Target, ribosomal protein L7Ae from Selenomonadaceae (possibly one domain of it): MKDEKIVNLLSMAQRAGRVASGDTAAREAFSGHKAKCVILARDAAEDTKKLYRNMAEKAGIPVYEAMDKESLGNAIGKAQRAAAVLLDRGFSDALKKRLESNQ
Starting binder, a 93-residue minibinder: SDLEAALARRIRARFLDFLDDYLDAFERLRAADTPRSRRRARELEDLGFAIVRAYFELRDDPLNERAMRAFVENRERFRRLAREIEEDADDDD

A model of the two together, with the target as the first chain:
């Protein structure tokens, strides 16, 4: 349960308008080349994980598996969410640093 | 321009340092879990958001003097608060 910093980071990114979640917003972020990384909840459906990994691969951006759907949704002020997309490289770099430190 | 690029790199580096310190300060406040630490958490969030707003304004225009002043001033206030949080944690336990 070392997700507190990640939750806080995502909450700040959401408040700053730098998170896309939900199918429409995520697809628009990818088509507009705004996506900087993807966060997948560990308990997201495998088809969902495949979809986001494919989009991220084509965009050349990293995918991180972290948290669960409840925690990811709560971090960004939503109900459960299988995935979220960060729209800023600074927040993406900070997320990477935290995930690598926890590993 | 070269000036804008240099400023953008400095601003980004300072923003990333701020994020590290911000997350650490929140971790200390959550560990304390007192009425004082909860009040300080709200203060930290307000300062943090002001810094984030200034950062994005500077991303749009690194020569924006008002945004730069806000970024610098709010970072200094944040660093003072973060030091106070760290000192209080040491004093308590």

The structures described here are models, and every statement about binding is a computed prediction with no measured affinity behind it. Each design edits the incumbent, the best design so far, and replaces it only if it is predicted to bind better.

The target's site combines helical residues, among them E4, K5, N8, L9, M12, R15, A16, G90, F91, D93, A94, K97 and R98, with loop residues R18, L87 and D88. It is a nonpolar strip (L9, M12, F91, A94) bordered by charge, much of it positive. In the starting model, the binder's helix 1 lies along this strip. F15, L16, F18, L19, Y22 and L23 supply nonpolar contact, while D20, D24, E27 and R30 form salt bridges with charged target residues. Helix 2 adds F49 against R15, V52 against M12, F56 near R18, D88 and F91, and R59 paired with D88. Helix 3 makes no listed contact.

## Design 1: F18L and F49G

Two binder phenylalanines change together: F18 on helix 1, which touches the target's M12, and F49 on helix 2, which lies against R15. The pair is predicted to bind far worse than the incumbent, which stays. The model gives no reliable placement for either new residue. Leucine is smaller than phenylalanine and glycine has no side chain, so lost nonpolar bulk is a likely cause, but the two edits cannot be separated.

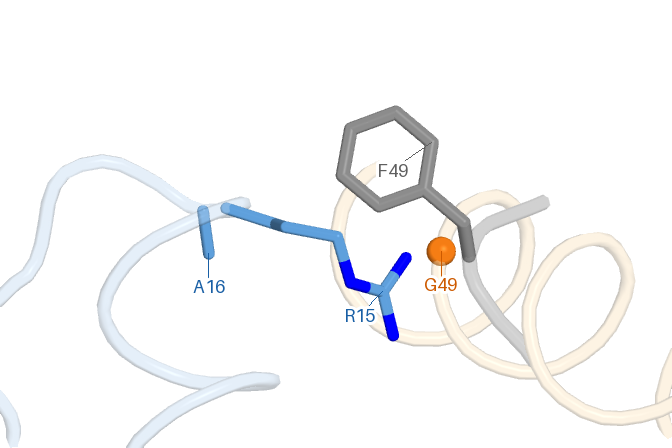
F49G in close-up, with the old side chain gray, the new one orange and the target's R15 and A16 blue. Dashes in these pictures mark polar contacts in a single prediction; the discussion ignores those that don't recur across predictions.

## Design 2: L23A and D46R

L23, on helix 1, sits among the target's K5, N8, L9 and R98. D46, on helix 2, has no lasting contact with the target. With both edits, the design is predicted to bind far more weakly, and the incumbent is kept. Neither new side chain is placed with confidence. Alanine is much smaller than leucine and probably fills less of that pocket, though the charge reversal at 46 may also contribute.

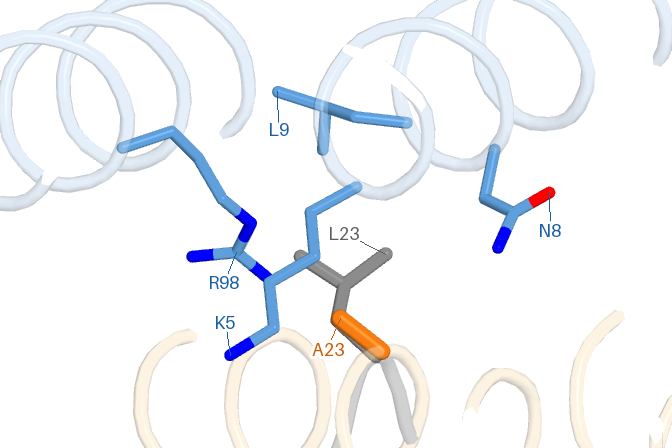
L23A beside the target's K5, N8, L9 and R98.

## Design 3: R83Q

R83 lies on helix 3 and has no steady contact with the target. The edit replaces its positive charge with a neutral, polar side chain. Predicted binding is about the same, so the incumbent remains. Q83 does not settle against the target either, which fits a position outside the interface.

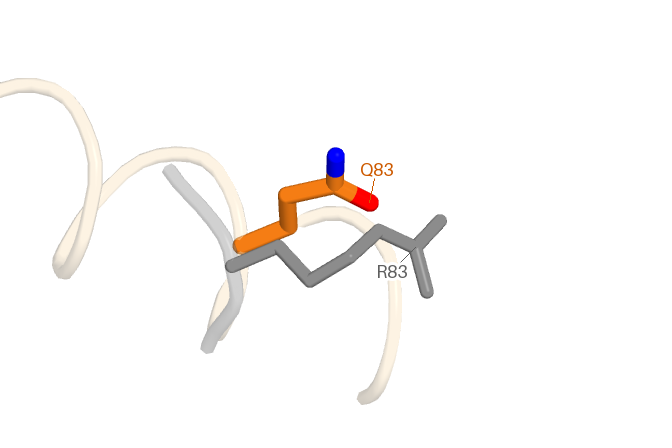
R83Q on helix 3, with no target residue close enough to be drawn.

## Design 4: Y22F and F49W

Y22F removes a hydroxyl from a helix 1 residue that touches M12. F49W puts a larger aromatic on helix 2, where F49 meets R15. This design is predicted to bind worse, and the incumbent holds. The new contacts are not resolved with confidence. Either the lost hydroxyl or the added bulk could be responsible; the pair does not say which.

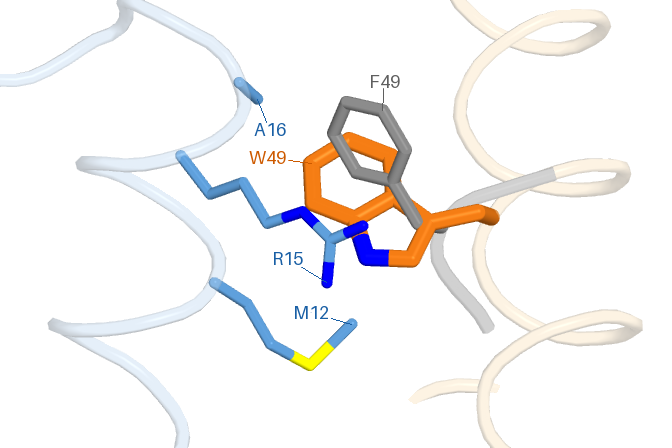
F49W near the target's M12, R15 and A16.

## Design 5: F56E

F56, on helix 2, touches the target's R18, D88 and F91. The edit exchanges its nonpolar ring for a negative charge. The result is predicted to bind far worse, leaving the incumbent in place. No dependable pose emerges for E56. A charged side chain is probably a poor substitute for a nonpolar one beside F91, and D88 is also negative.

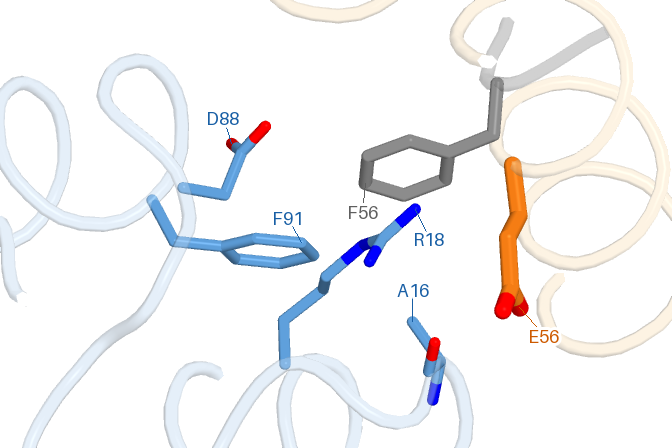
F56E beside the target's A16, R18, D88 and F91.

## Design 6: R12K and E45L

R12, on helix 1, has no steady target contact in the incumbent, and E45, on helix 2, only grazes R15. The first edit keeps the positive charge; the second replaces a negative charge with a nonpolar side chain. Together they are predicted to bind more weakly, so neither is carried forward. The model does not place the new residues reliably. Losing a negative charge near R15 may matter, but the effect cannot be assigned to one edit.

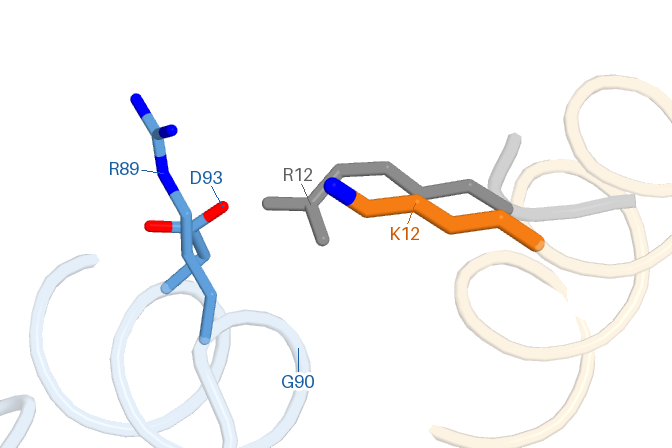
R12K near the target's R89, G90 and D93.

## Design 7: R30E

R30, on helix 1, forms a salt bridge with the target's E4. The edit reverses its charge. Even so, predicted binding barely differs from that of the incumbent, which stays. E30 now sits near E4 with the same charge. The salt bridge therefore seems to contribute little to the prediction.

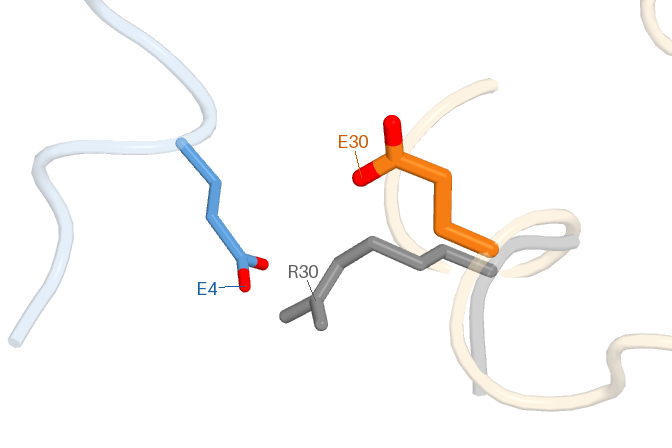
R30E facing the target's E4.

## Design 8: E27K

E27, also on helix 1, lies against the target's K5 and forms a salt bridge with it. Here too the edit reverses the charge. The design is predicted to bind far worse, and the incumbent is retained. K27 has no trustworthy pose, but a likely reason is that lysine would set like charge against like.

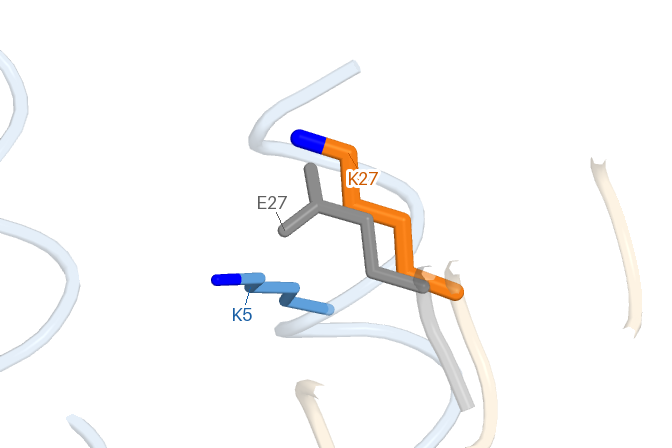
E27K beside the target's K5.

## Design 9: E76R

E76 is on helix 3, without a steady target contact, and the edit turns its negative charge positive. Predicted binding is about level with the incumbent, which is not replaced. R76 finds no lasting contact. Elsewhere, D20 loses its close approach to K97, a change that does not show in the outcome.

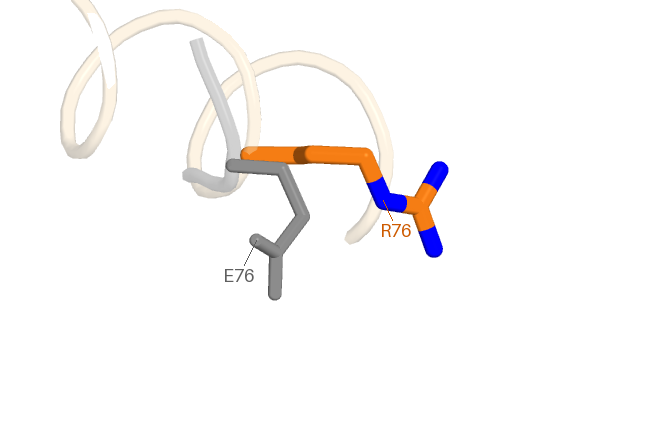
E76R on helix 3, with no target residue close enough to be drawn.

## Design 10: F56H

Position 56 is edited again, still starting from F56 with its contacts to R18, D88 and F91. Histidine keeps a ring but is more polar. It is predicted to bind worse, so F56 remains. H56 stays against R18 and hydrogen-bonds to it, but loses D88 and F91, while D46 gains a salt bridge with R15. These polar gains do not rescue the design, perhaps because the position favors a nonpolar side chain.

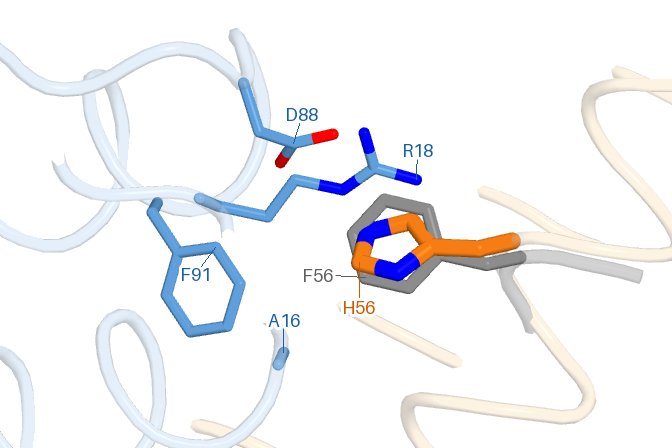
F56H beside the target's A16, R18, D88 and F91.

## Design 11: L19M

L19, on helix 1, rests against the target's F91. Methionine is also nonpolar, but longer and unbranched. The edit is predicted to bind more weakly, and the incumbent keeps L19. Yet M19 touches both L9 and F91, F15 gains contact with G90, and L16 gains contact with D93. The contacts do not explain the loss.

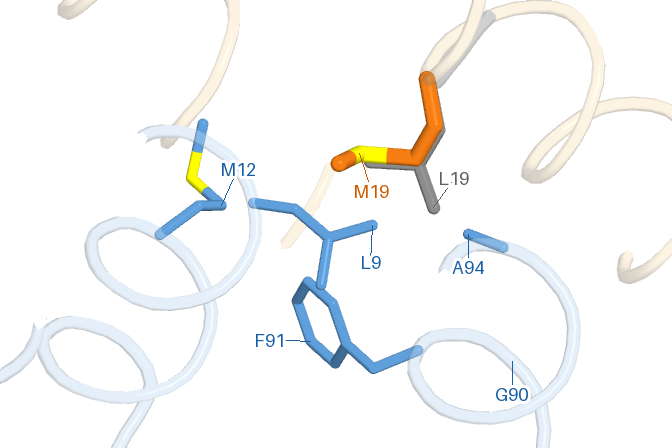
L19M among the target's L9, M12, G90, F91 and A94.

## Design 12: F56L

This edit gives position 56 a smaller side chain that is nonpolar but not aromatic, replacing the ring that touches R18, D88 and F91. It is predicted to bind far better than the incumbent and takes its place, so L56 is carried forward. L56 itself touches only R18. On helix 1, R12 and F15 gain contact with G90 and L16 with D93, while L19 loses F91 and L23 loses L9. This mixed exchange does not fully account for so large a gain; a smaller nonpolar residue may simply fit better here.

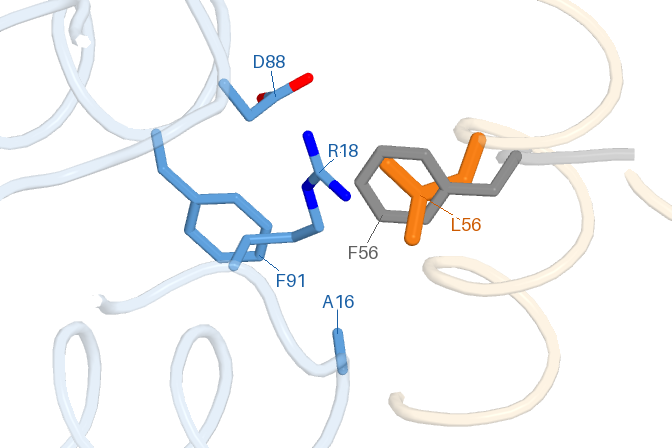
F56L beside the target's A16, R18, D88 and F91.

## Design 13: F49R

In the new incumbent, F49 touches the target's R15 and A16. The edit places a positive charge there. Predicted binding is essentially unchanged, and the incumbent keeps F49. R49 still lies against R15 despite the like charge. Its long side chain may preserve enough contact to offset that repulsion.

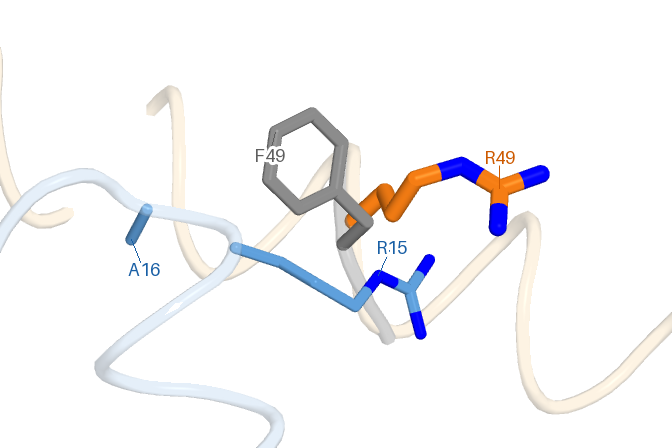
F49R beside the target's R15 and A16.

## Design 14: Y22M

Y22 touches M12, and the edit exchanges its aromatic ring and hydroxyl for a flexible nonpolar chain. The design is predicted to bind worse, so Y22 stays. M22 still reaches M12, L23 gains L9, and E45 forms a salt bridge with R15. Since contact is not lost, the tyrosine's ring or hydroxyl may be what matters.

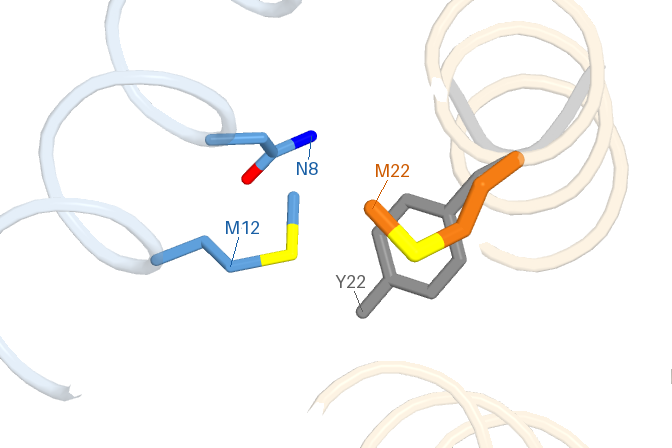
Y22M near the target's N8 and M12.

## Design 15: F15H

F15, on helix 1, lies against the target's G90 and F91. Histidine is smaller and more polar. The edit is predicted to bind far more weakly, and the incumbent is unchanged. H15 has no steady contact with the target. Nearby, R12 loses R89 and G90, and L19 loses M12. A polar ring is probably a poor match for F91.

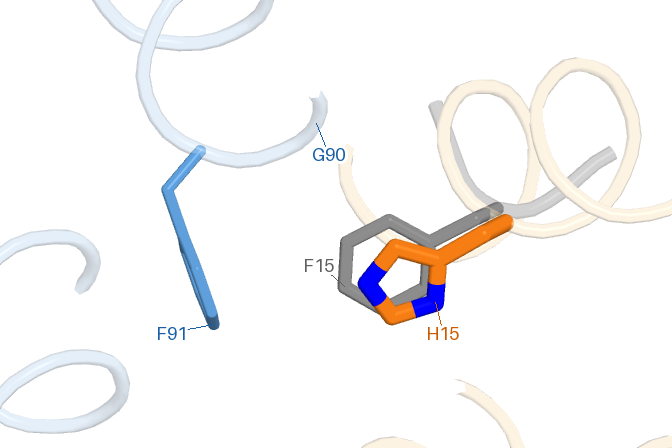
F15H beside the target's G90 and F91.

## Design 16: V52I and N74L

V52, on helix 2, touches F91 in the incumbent. N74, on helix 3, has no steady target contact. Both edits add nonpolar bulk. The pair is predicted to bind better and becomes the incumbent, carrying I52 and L74 forward. I52 keeps F91, while L74 still makes no lasting contact. L19 regains F91, L23 regains L9, and E45 pairs with R15; R12 loses G90 and its salt bridge with D93, and F49 loses A16. Isoleucine's extra bulk may help beside F91, but N74L could share the credit.

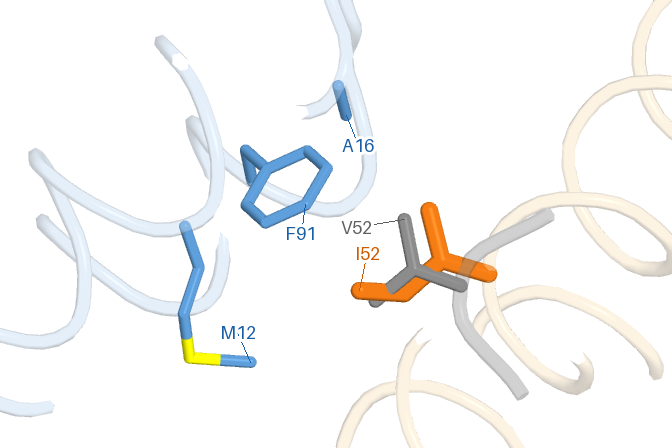
V52I near the target's M12, A16 and F91.

## Design 17: L16V

L16, on helix 1, touches the target's G90 and D93. Valine is nonpolar too, but smaller. The edit is predicted to bind more tightly, and V16 joins the incumbent. V16 keeps both contacts and adds A94. R12 regains G90 and its salt bridge with D93, and D17 pairs with K97, while E27 loses its salt bridge with K5. The smaller side chain may suit the small residues G90 and A94.

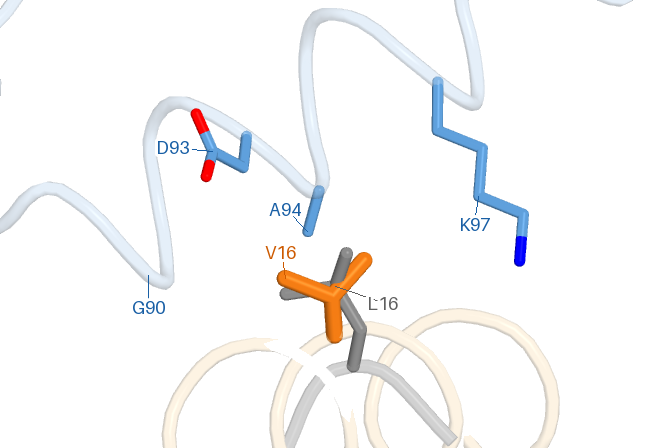
L16V beside the target's G90, D93, A94 and K97.

## The best design

The overall best is this last incumbent, which carries L16V, V52I, F56L and N74L. It is predicted to bind far better than the starting design.

Final binder: SDLEAALARRIRARFVDFLDDYLDAFERLRAADTPRSRRRARELEDLGFAIIRAYLELRDDPLNERAMRAFVELRERFRRLAREIEEDADDDD

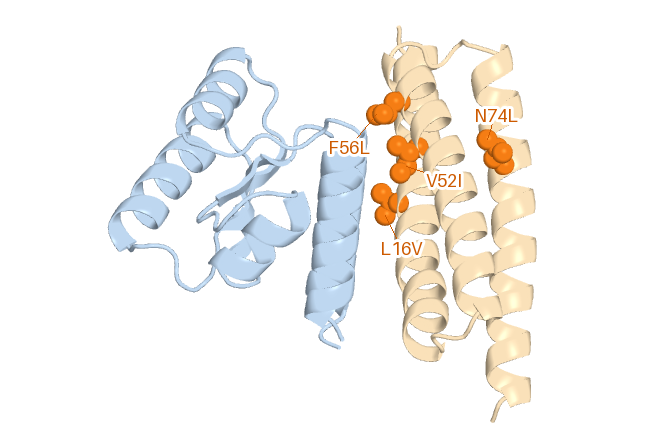
The whole final complex, with the target pale blue, the binder pale orange and the side chains that differ from the start shown as orange spheres.

## What this target wants from a binder

The predictions favor a nonpolar helix 1 face against L9, M12, G90, F91 and A94. At 15, phenylalanine is preferred to histidine; at 16, valine to leucine; at 19, leucine to methionine. Y22 looks worth keeping, since methionine alone is predicted to be worse, and phenylalanine also fares worse, though alongside F49W. L23 probably needs its bulk, but that evidence comes with D46R.

On helix 2, position 56 favors leucine over phenylalanine, histidine and glutamate. Its benefit is not explained by direct contact, as L56 has no clear one in the final model. Isoleucine at 52 is promising, though tested only with N74L. Position 49 tolerates arginine; its glycine and tryptophan versions came with other edits.

Charge matters unevenly. A negative residue at 27 is strongly favored near K5, whereas reversing R30 beside E4 changes little. On helix 3, 76 and 83 appear permissive. The main things to avoid are a positive charge at 27, and polar or charged replacements at 15 and 56.